A helical surface that mixes charged side chains with leucines and alanines sets a binder a double task: to cover the nonpolar patches without stranding the polar groups beside them. The target here was a PA4642 family protein from an unclassified Congregibacter, possibly just one domain of it, and the binder was a nanobody. All structures and binding effects were computed, not measured, and may be mistaken.

Target sequence: MRKDKAKVLDEQWDDERVASFLEPRPGDGENADFRLLLRAYQSMRDSDFARFLPLFCSAGRDINAVGDEGKTLLQEVSEHRYGTAYAEVLKTHGATEGAG

Starting nanobody: QVKLQESGGGLVQPGESLTLSCAVSVRLSSFSALGWYRQAPGKQREMVASIIGSSFTVYLDSVKGRFTVSRDNTKNTVKLQMNSLKPEDTAIYYCNALDIRGYDYGQYWGQGTQVTVSS

Predicted starting complex, target first:
Amino acid sequence: MRKDKAKVLDEQWDDERVASFLEPRPGDGENADFRLLLRAYQSMRDSDFARFLPLFCSAGRDINAVGDEGKTLLQEVSEHRYGTAYAEVLKTHGATEGAG
Amino acid sequence: QVKLQESGGGLVQPGESLTLSCAVSVRLSSFSALGWYRQAPGKQREMVASIIGSSFTVYLDSVKGRFTVSRDNTKNTVKLQMNSLKPEDTAIYYCNALDIRGYDYGQYWGQGTQVTVSS
């Protein structure tokens, strides 16, 4: 149990950790922007994800990239039970409801 | 109040070089990303070059190897060295700064500087 921690420092990733998710992985292929975005979504709480998205866009990545099923991350998150906060953050940074 | 002021644009011939400069009114360490965007007539604004954090640089594919972004923390300036310019590089170039830290989230833009590469 942590008793003396500064809540802001313990609950919030620093900029370097957030930015580390901008590095593509071997095997991402032509879906790199979608896979980077998906990994960030899966790994971050919504407050850190909100800080990641402007960096993602500043790195020239496409927030509306589609995955193997032709869906954007916003389209997938909108189907998830706990995805509402992430969907709001995605929309704030230019995600659209999709190619349909 | 954060202010960004671009300079260095102009009219050049294909193959020539230009250096764009962006004077920033506050310390560059206040920002999580610093970079350059461009917008040609009738086109959407696009990222050209960005410095993320202290040293991670990213470039638009069509400018890789020709353009270099850099920062001078002492002078609070961000520069874009543009070599081997092509008519396709004709655009208004904007300096951009992004702060994602806590309560001071903000994205800041300069007014832009015109770069024209004649044919």

Numbering runs sequentially along each chain, not by an antibody scheme. Each variant was built on the baseline, the best design up to that point.

## Variant 1: A33→T

A33, in the binder's CDR1, only grazed target L55 and S58. Against the starting design, A33→T likely lost on binding. No reliable pose emerged, so the contacts offered no explanation, though a branched side chain may have been too bulky here.

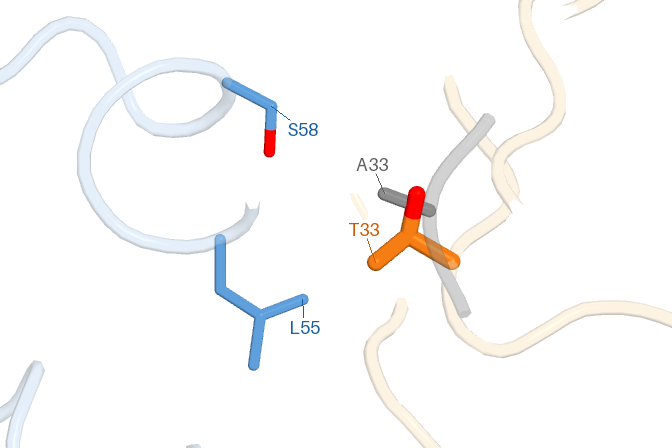
A33→T near target L55 and S58, with the old side chain gray, the new one orange and target residues blue. The close-ups each come from a single predicted structure, whose polar contacts are dashed; the text goes by what most predictions agree on, which may be fewer bonds.

## Variant 2: V58→Q

V58, in CDR2, rested against target A59. Versus the baseline, the V58→Q variant was probably a far stronger binder, and it became the new baseline.

The pose shifted, and the longer glutamine lay against target L22. Binder I52 picked up target D15 and A19, and binder S55 gained a backbone hydrogen bond to target E16. Some CDR3 contacts were lost, including the salt bridge from R101 to target D15. The benefit plausibly came from reseating CDR2 as a whole.

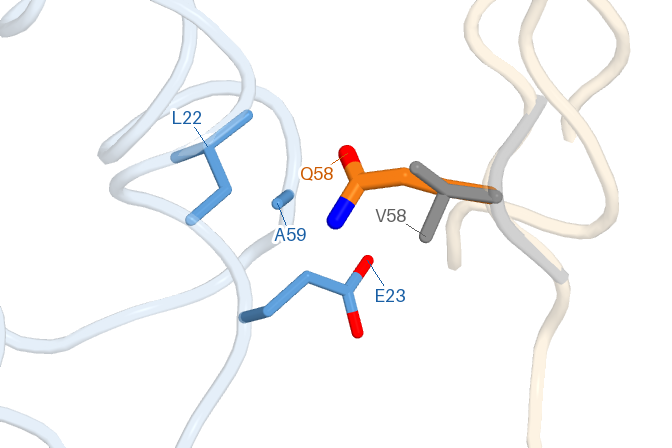
V58→Q with target L22, E23 and A59, the old binder overlaid on the new pose.

## Variant 3: I52→F

I52, in CDR2, now sat against target D15, A19 and L55. Placed in the baseline, I52→F shifted predicted binding unfavorably.

The ring met target L22, S58 and A59 in an altered pose. Binder R101 regained its salt bridge, but binder S55 lost its hydrogen bonds to target E16. Phenylalanine was probably too large to let the loop keep its seat.

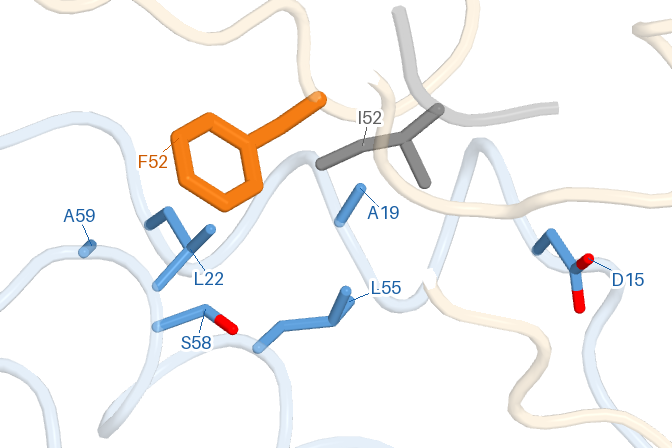
I52→F with target D15, A19, L22, L55, S58 and A59.

## Variant 4: S54→K/G106→D

S54, in CDR2, made both backbone and side-chain hydrogen bonds to target E16, while G106, in CDR3, had no lasting contact. The S54→K/G106→D pair boosted predicted affinity, and both substitutions were carried forward.

K54 kept only the backbone bond, and D106 made no stable contact either. A lysine near the target's acidic D15 and E16 might help electrostatically, but no salt bridge appeared, and neither substitution could be credited separately.

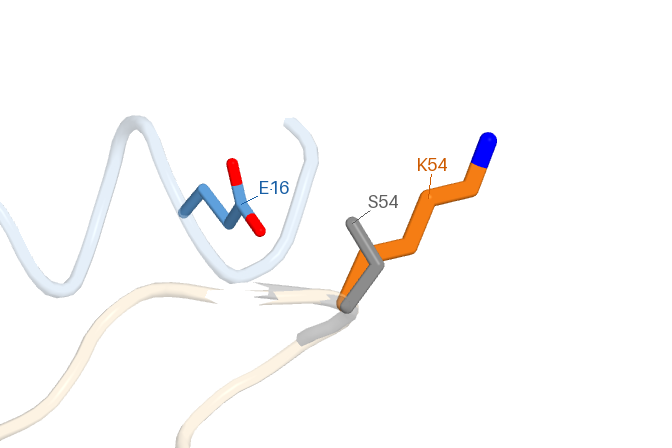
S54→K beside target E16.

## Variant 5: Q58→H/Q107→T

Binder Q58 leaned on target L22, and Q107, in CDR3, brushed target S58. Against the baseline, Q58→H/Q107→T likely lost on binding.

H58 still met target L22, T107 fell out of contact, and binder L98 gained target P54. These small differences did not explain the loss or show which substitution caused it.

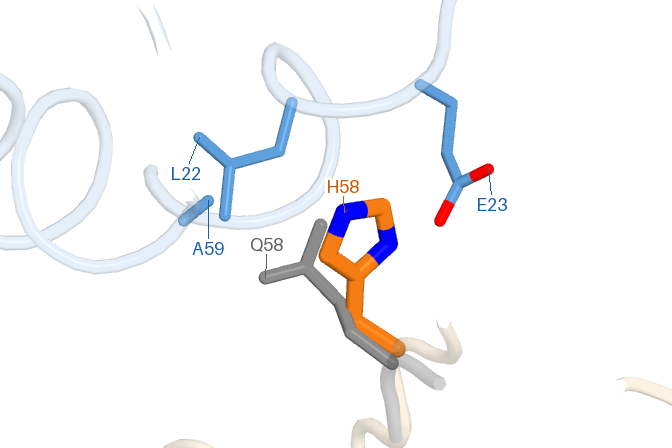
Q58→H with target L22, E23 and A59.

## Variant 6: G53→H/S55→H

In CDR2, G53 lay at the edge of contact with target D15 and E16, and S55 hydrogen-bonded to that glutamate. Versus the baseline, G53→H/S55→H was probably the weaker binder.

H53 reached target D15, but H55 lost contact and binder K54 lost its backbone bond to target E16. The hydrogen bond from framework Y37 to the backbone of target S58 also went, with binder S50 bonding there instead. Either ring could have disturbed the loop's hold on the glutamate.

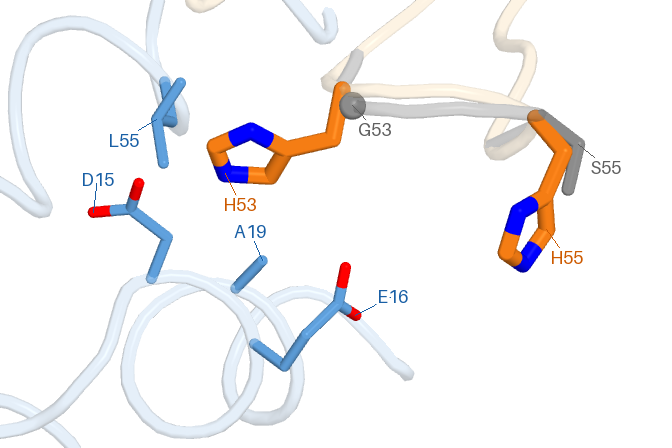
G53→H/S55→H with target D15, E16, A19 and L55, the old binder overlaid on the new pose.

## Variant 7: G53→N/G102→K

Binder G53 skirted target D15 and E16, as G102, in CDR3, did target A50 and R51. Introduced into the baseline, G53→N/G102→K moved modelled binding in the unfavorable direction.

The pose shifted: N53 took over target A19 from binder I52, and binder Y37 lost its hydrogen bond. K102 only brushed target R51, a like charge. Position 53 may have little room for a side chain, but it was never changed alone.

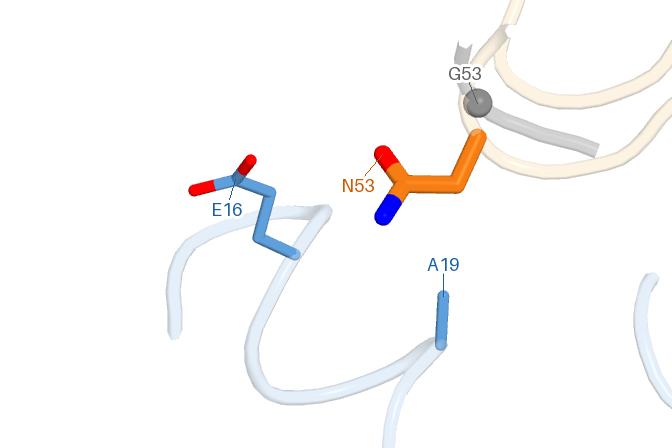
G53→N with target E16 and A19, the old binder overlaid on the new pose.

## Variant 8: I100→Y

I100, in CDR3, nestled among target R51, P54 and L55. The I100→Y substitution severely compromised predicted affinity.

Of those partners, tyrosine kept only R51. Binder Y37 lost its hydrogen bond, and a new one from binder S32 to target D15 did not compensate. A long, flat ring apparently could not fit the nonpolar patch that isoleucine had covered.

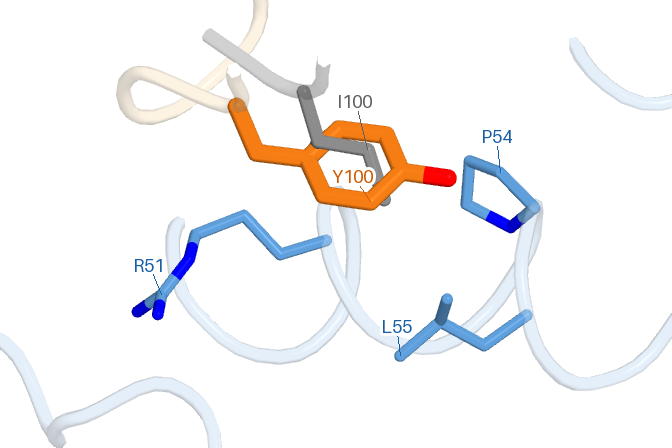
I100→Y with target R51, P54 and L55.

## Variant 9: Y103→D

Y103, in CDR3, hydrogen-bonded to target D46 and lay against target S47, A50 and V89. Against the baseline, Y103→D likely lost on binding by a wide margin.

Aspartate retained only a glancing contact with target A50. It presumably lacked the reach and nonpolar surface of the ring, and its charge was ill suited to replacing a donor to another carboxylate.

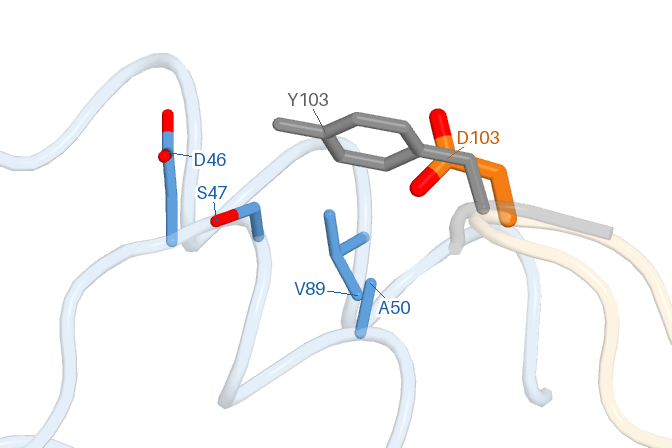
Y103→D with target D46, S47, A50 and V89.

## Variant 10: S55→P

Binder S55 held target E16 through both backbone and side-chain hydrogen bonds. Versus the baseline, the S55→P variant was probably a much weaker binder.

P55 made no lasting contact, and neighboring K54 lost its backbone bond to target E16, although binder F56 gained target L22. Proline has neither an amide hydrogen nor a hydroxyl, and it may also have distorted the turn. Histidine had lost the same bonds, which suggested a need for a small donor here.

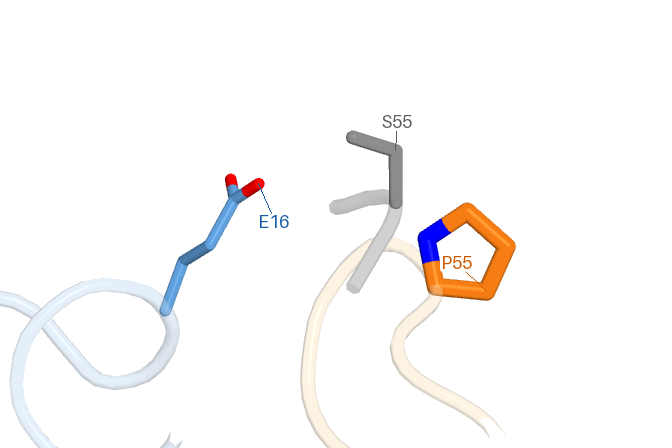
S55→P beside target E16.

## Variant 11: T57→V

T57, in CDR2, made only marginal contact with target E23. Placed in the baseline, T57→V left predicted binding about where it was, and threonine was retained.

Valine had no persistent contact. It resembles threonine in shape, and the missing hydroxyl seemed to have been contributing little.

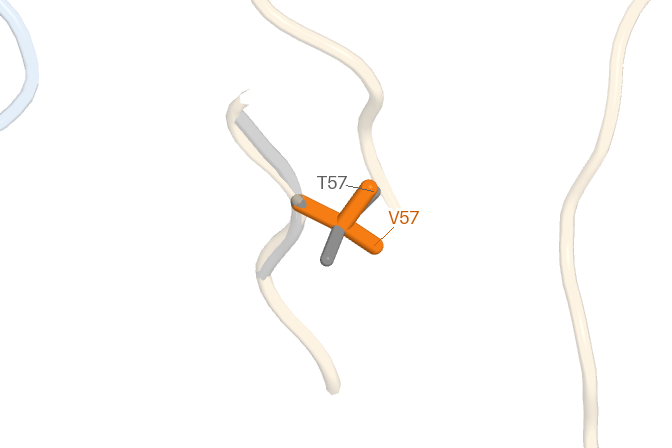
T57→V, with no target residue near enough to be drawn.

## Variant 12: Y103→I

Binder Y103 spanned target S47, A50 and V89 and bonded to target D46. The Y103→I substitution sharply compromised expected affinity.

Isoleucine lost those partners and merely grazed target T92 and H93, while binder S32 gained a hydrogen bond to target D15. Taken with the aspartate result, this suggested that neither polarity nor hydrophobicity alone sufficed, whereas tyrosine offered a broad ring tipped with a donor.

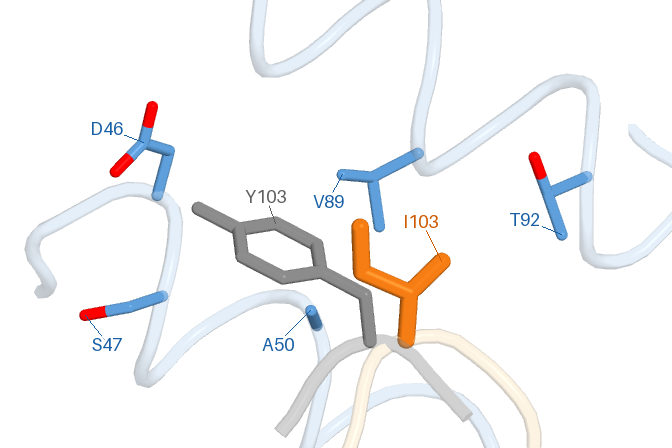
Y103→I with target D46, S47, A50, V89 and T92.

## Variant 13: Y105→L

Y105, in CDR3, lay against target P54 and H93. Against the baseline, Y105→L likely lost heavily on binding.

Leucine kept target P54 but not H93. Binder Y103 also lost target D46 and S47, and binder Y37 lost its hydrogen bond, although binder S32 engaged target D15. Aromatic rings stack well with proline and histidine, and this one may also have held CDR3 in position for Y103.

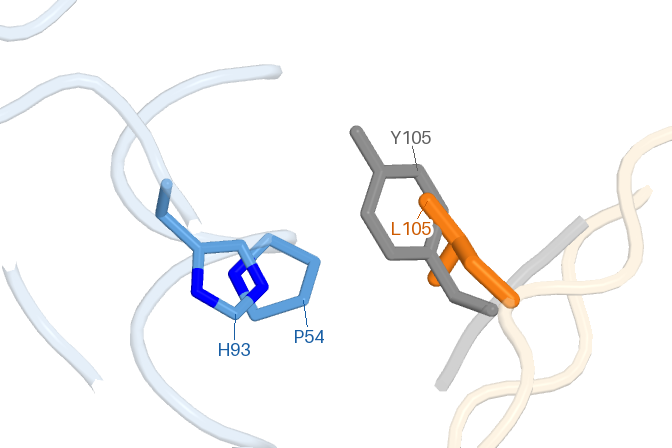
Y105→L with target P54 and H93.

## Variant 14: I100→V

Binder I100 contacted target R51, P54 and L55. Versus the baseline, the I100→V variant was probably the weaker binder.

Valine, one carbon smaller, kept target R51 and P54 but no longer reached L55. Tyrosine had missed that leucine too, and also the proline, at a greater predicted cost. The site seemed to select for shape as well as size.

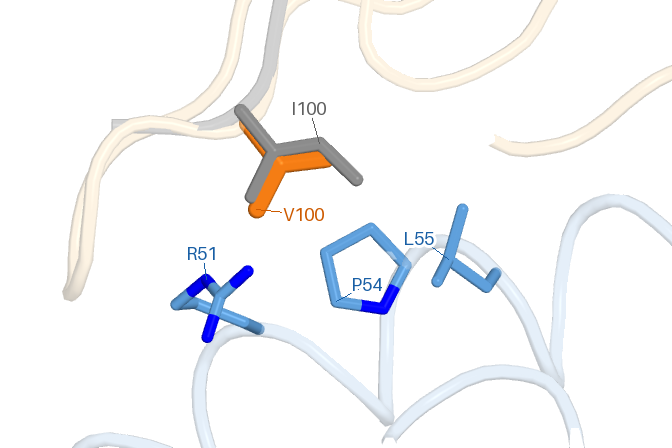
I100→V with target R51, P54 and L55.

## Variant 15: F56→Q

F56, in CDR2, stretched along target E16, A19, S20 and E23. Put into the baseline, F56→Q shifted computed binding unfavorably.

Glutamine hydrogen-bonded to the backbone of target A19 and touched target L22, but binder K54 and Y37 lost their hydrogen bonds. The new polar contact probably could not replace the ring's broad coverage of the helix.

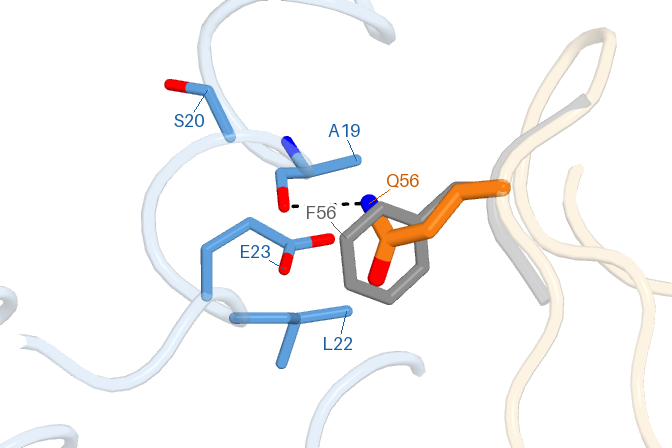
F56→Q with target A19, S20, L22 and E23.

## Variant 16: S32→T

S32, in CDR1, lay just within reach of target D15. The S32→T substitution boosted predicted affinity and was kept.

Threonine settled against target D15 with no other change in contacts. Its extra methyl group plausibly filled a small gap at the edge of the interface.

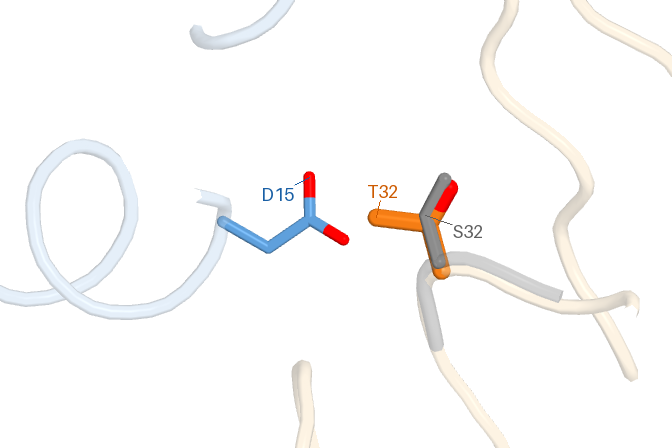
S32→T beside target D15.

## What the target wants from a binder

The best design overall carried S32→T/S54→K/V58→Q/G106→D. It was predicted to bind far better than the starting nanobody, with moderate confidence in the modelled interface.

Final nanobody: QVKLQESGGGLVQPGESLTLSCAVSVRLSSFTALGWYRQAPGKQREMVASIIGKSFTQYLDSVKGRFTVSRDNTKNTVKLQMNSLKPEDTAIYYCNALDIRGYDYDQYWGQGTQVTVSS

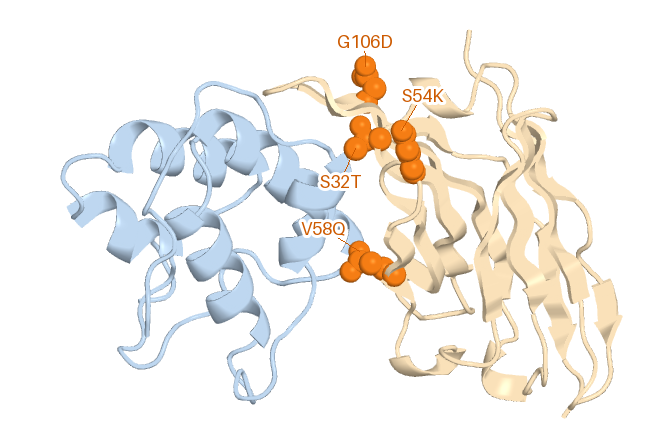
The final complex, with the target pale blue, the binder pale orange and the side chains that differ from the start as orange spheres.

In CDR3, the predictions favored isoleucine at 100 against target R51, P54 and L55, tyrosine at 103 to reach target D46 while covering S47, A50 and V89, and an aromatic ring at 105 against target P54 and H93.

In CDR2, they favored a turn that bonded to target E16 through the backbone of 54 and 55 and the hydroxyl of S55. Around it they preferred isoleucine at 52, phenylalanine at 56 along the helix, and glutamine at 58 against target L22, while position 57 tolerated valine. Elsewhere, threonine suited 32 and alanine suited 33, and framework Y37 bonded to the backbone of target S58. K54 and D106 were supported only as a pair.

The predictions argued against proline at 55, a ring at 52 or 100, shortening I100, and giving up the aromatics at 56, 103 or 105, and more tentatively against replacing G53. They did not favor an isolated salt bridge or hydrogen bond gained at the expense of this close fit.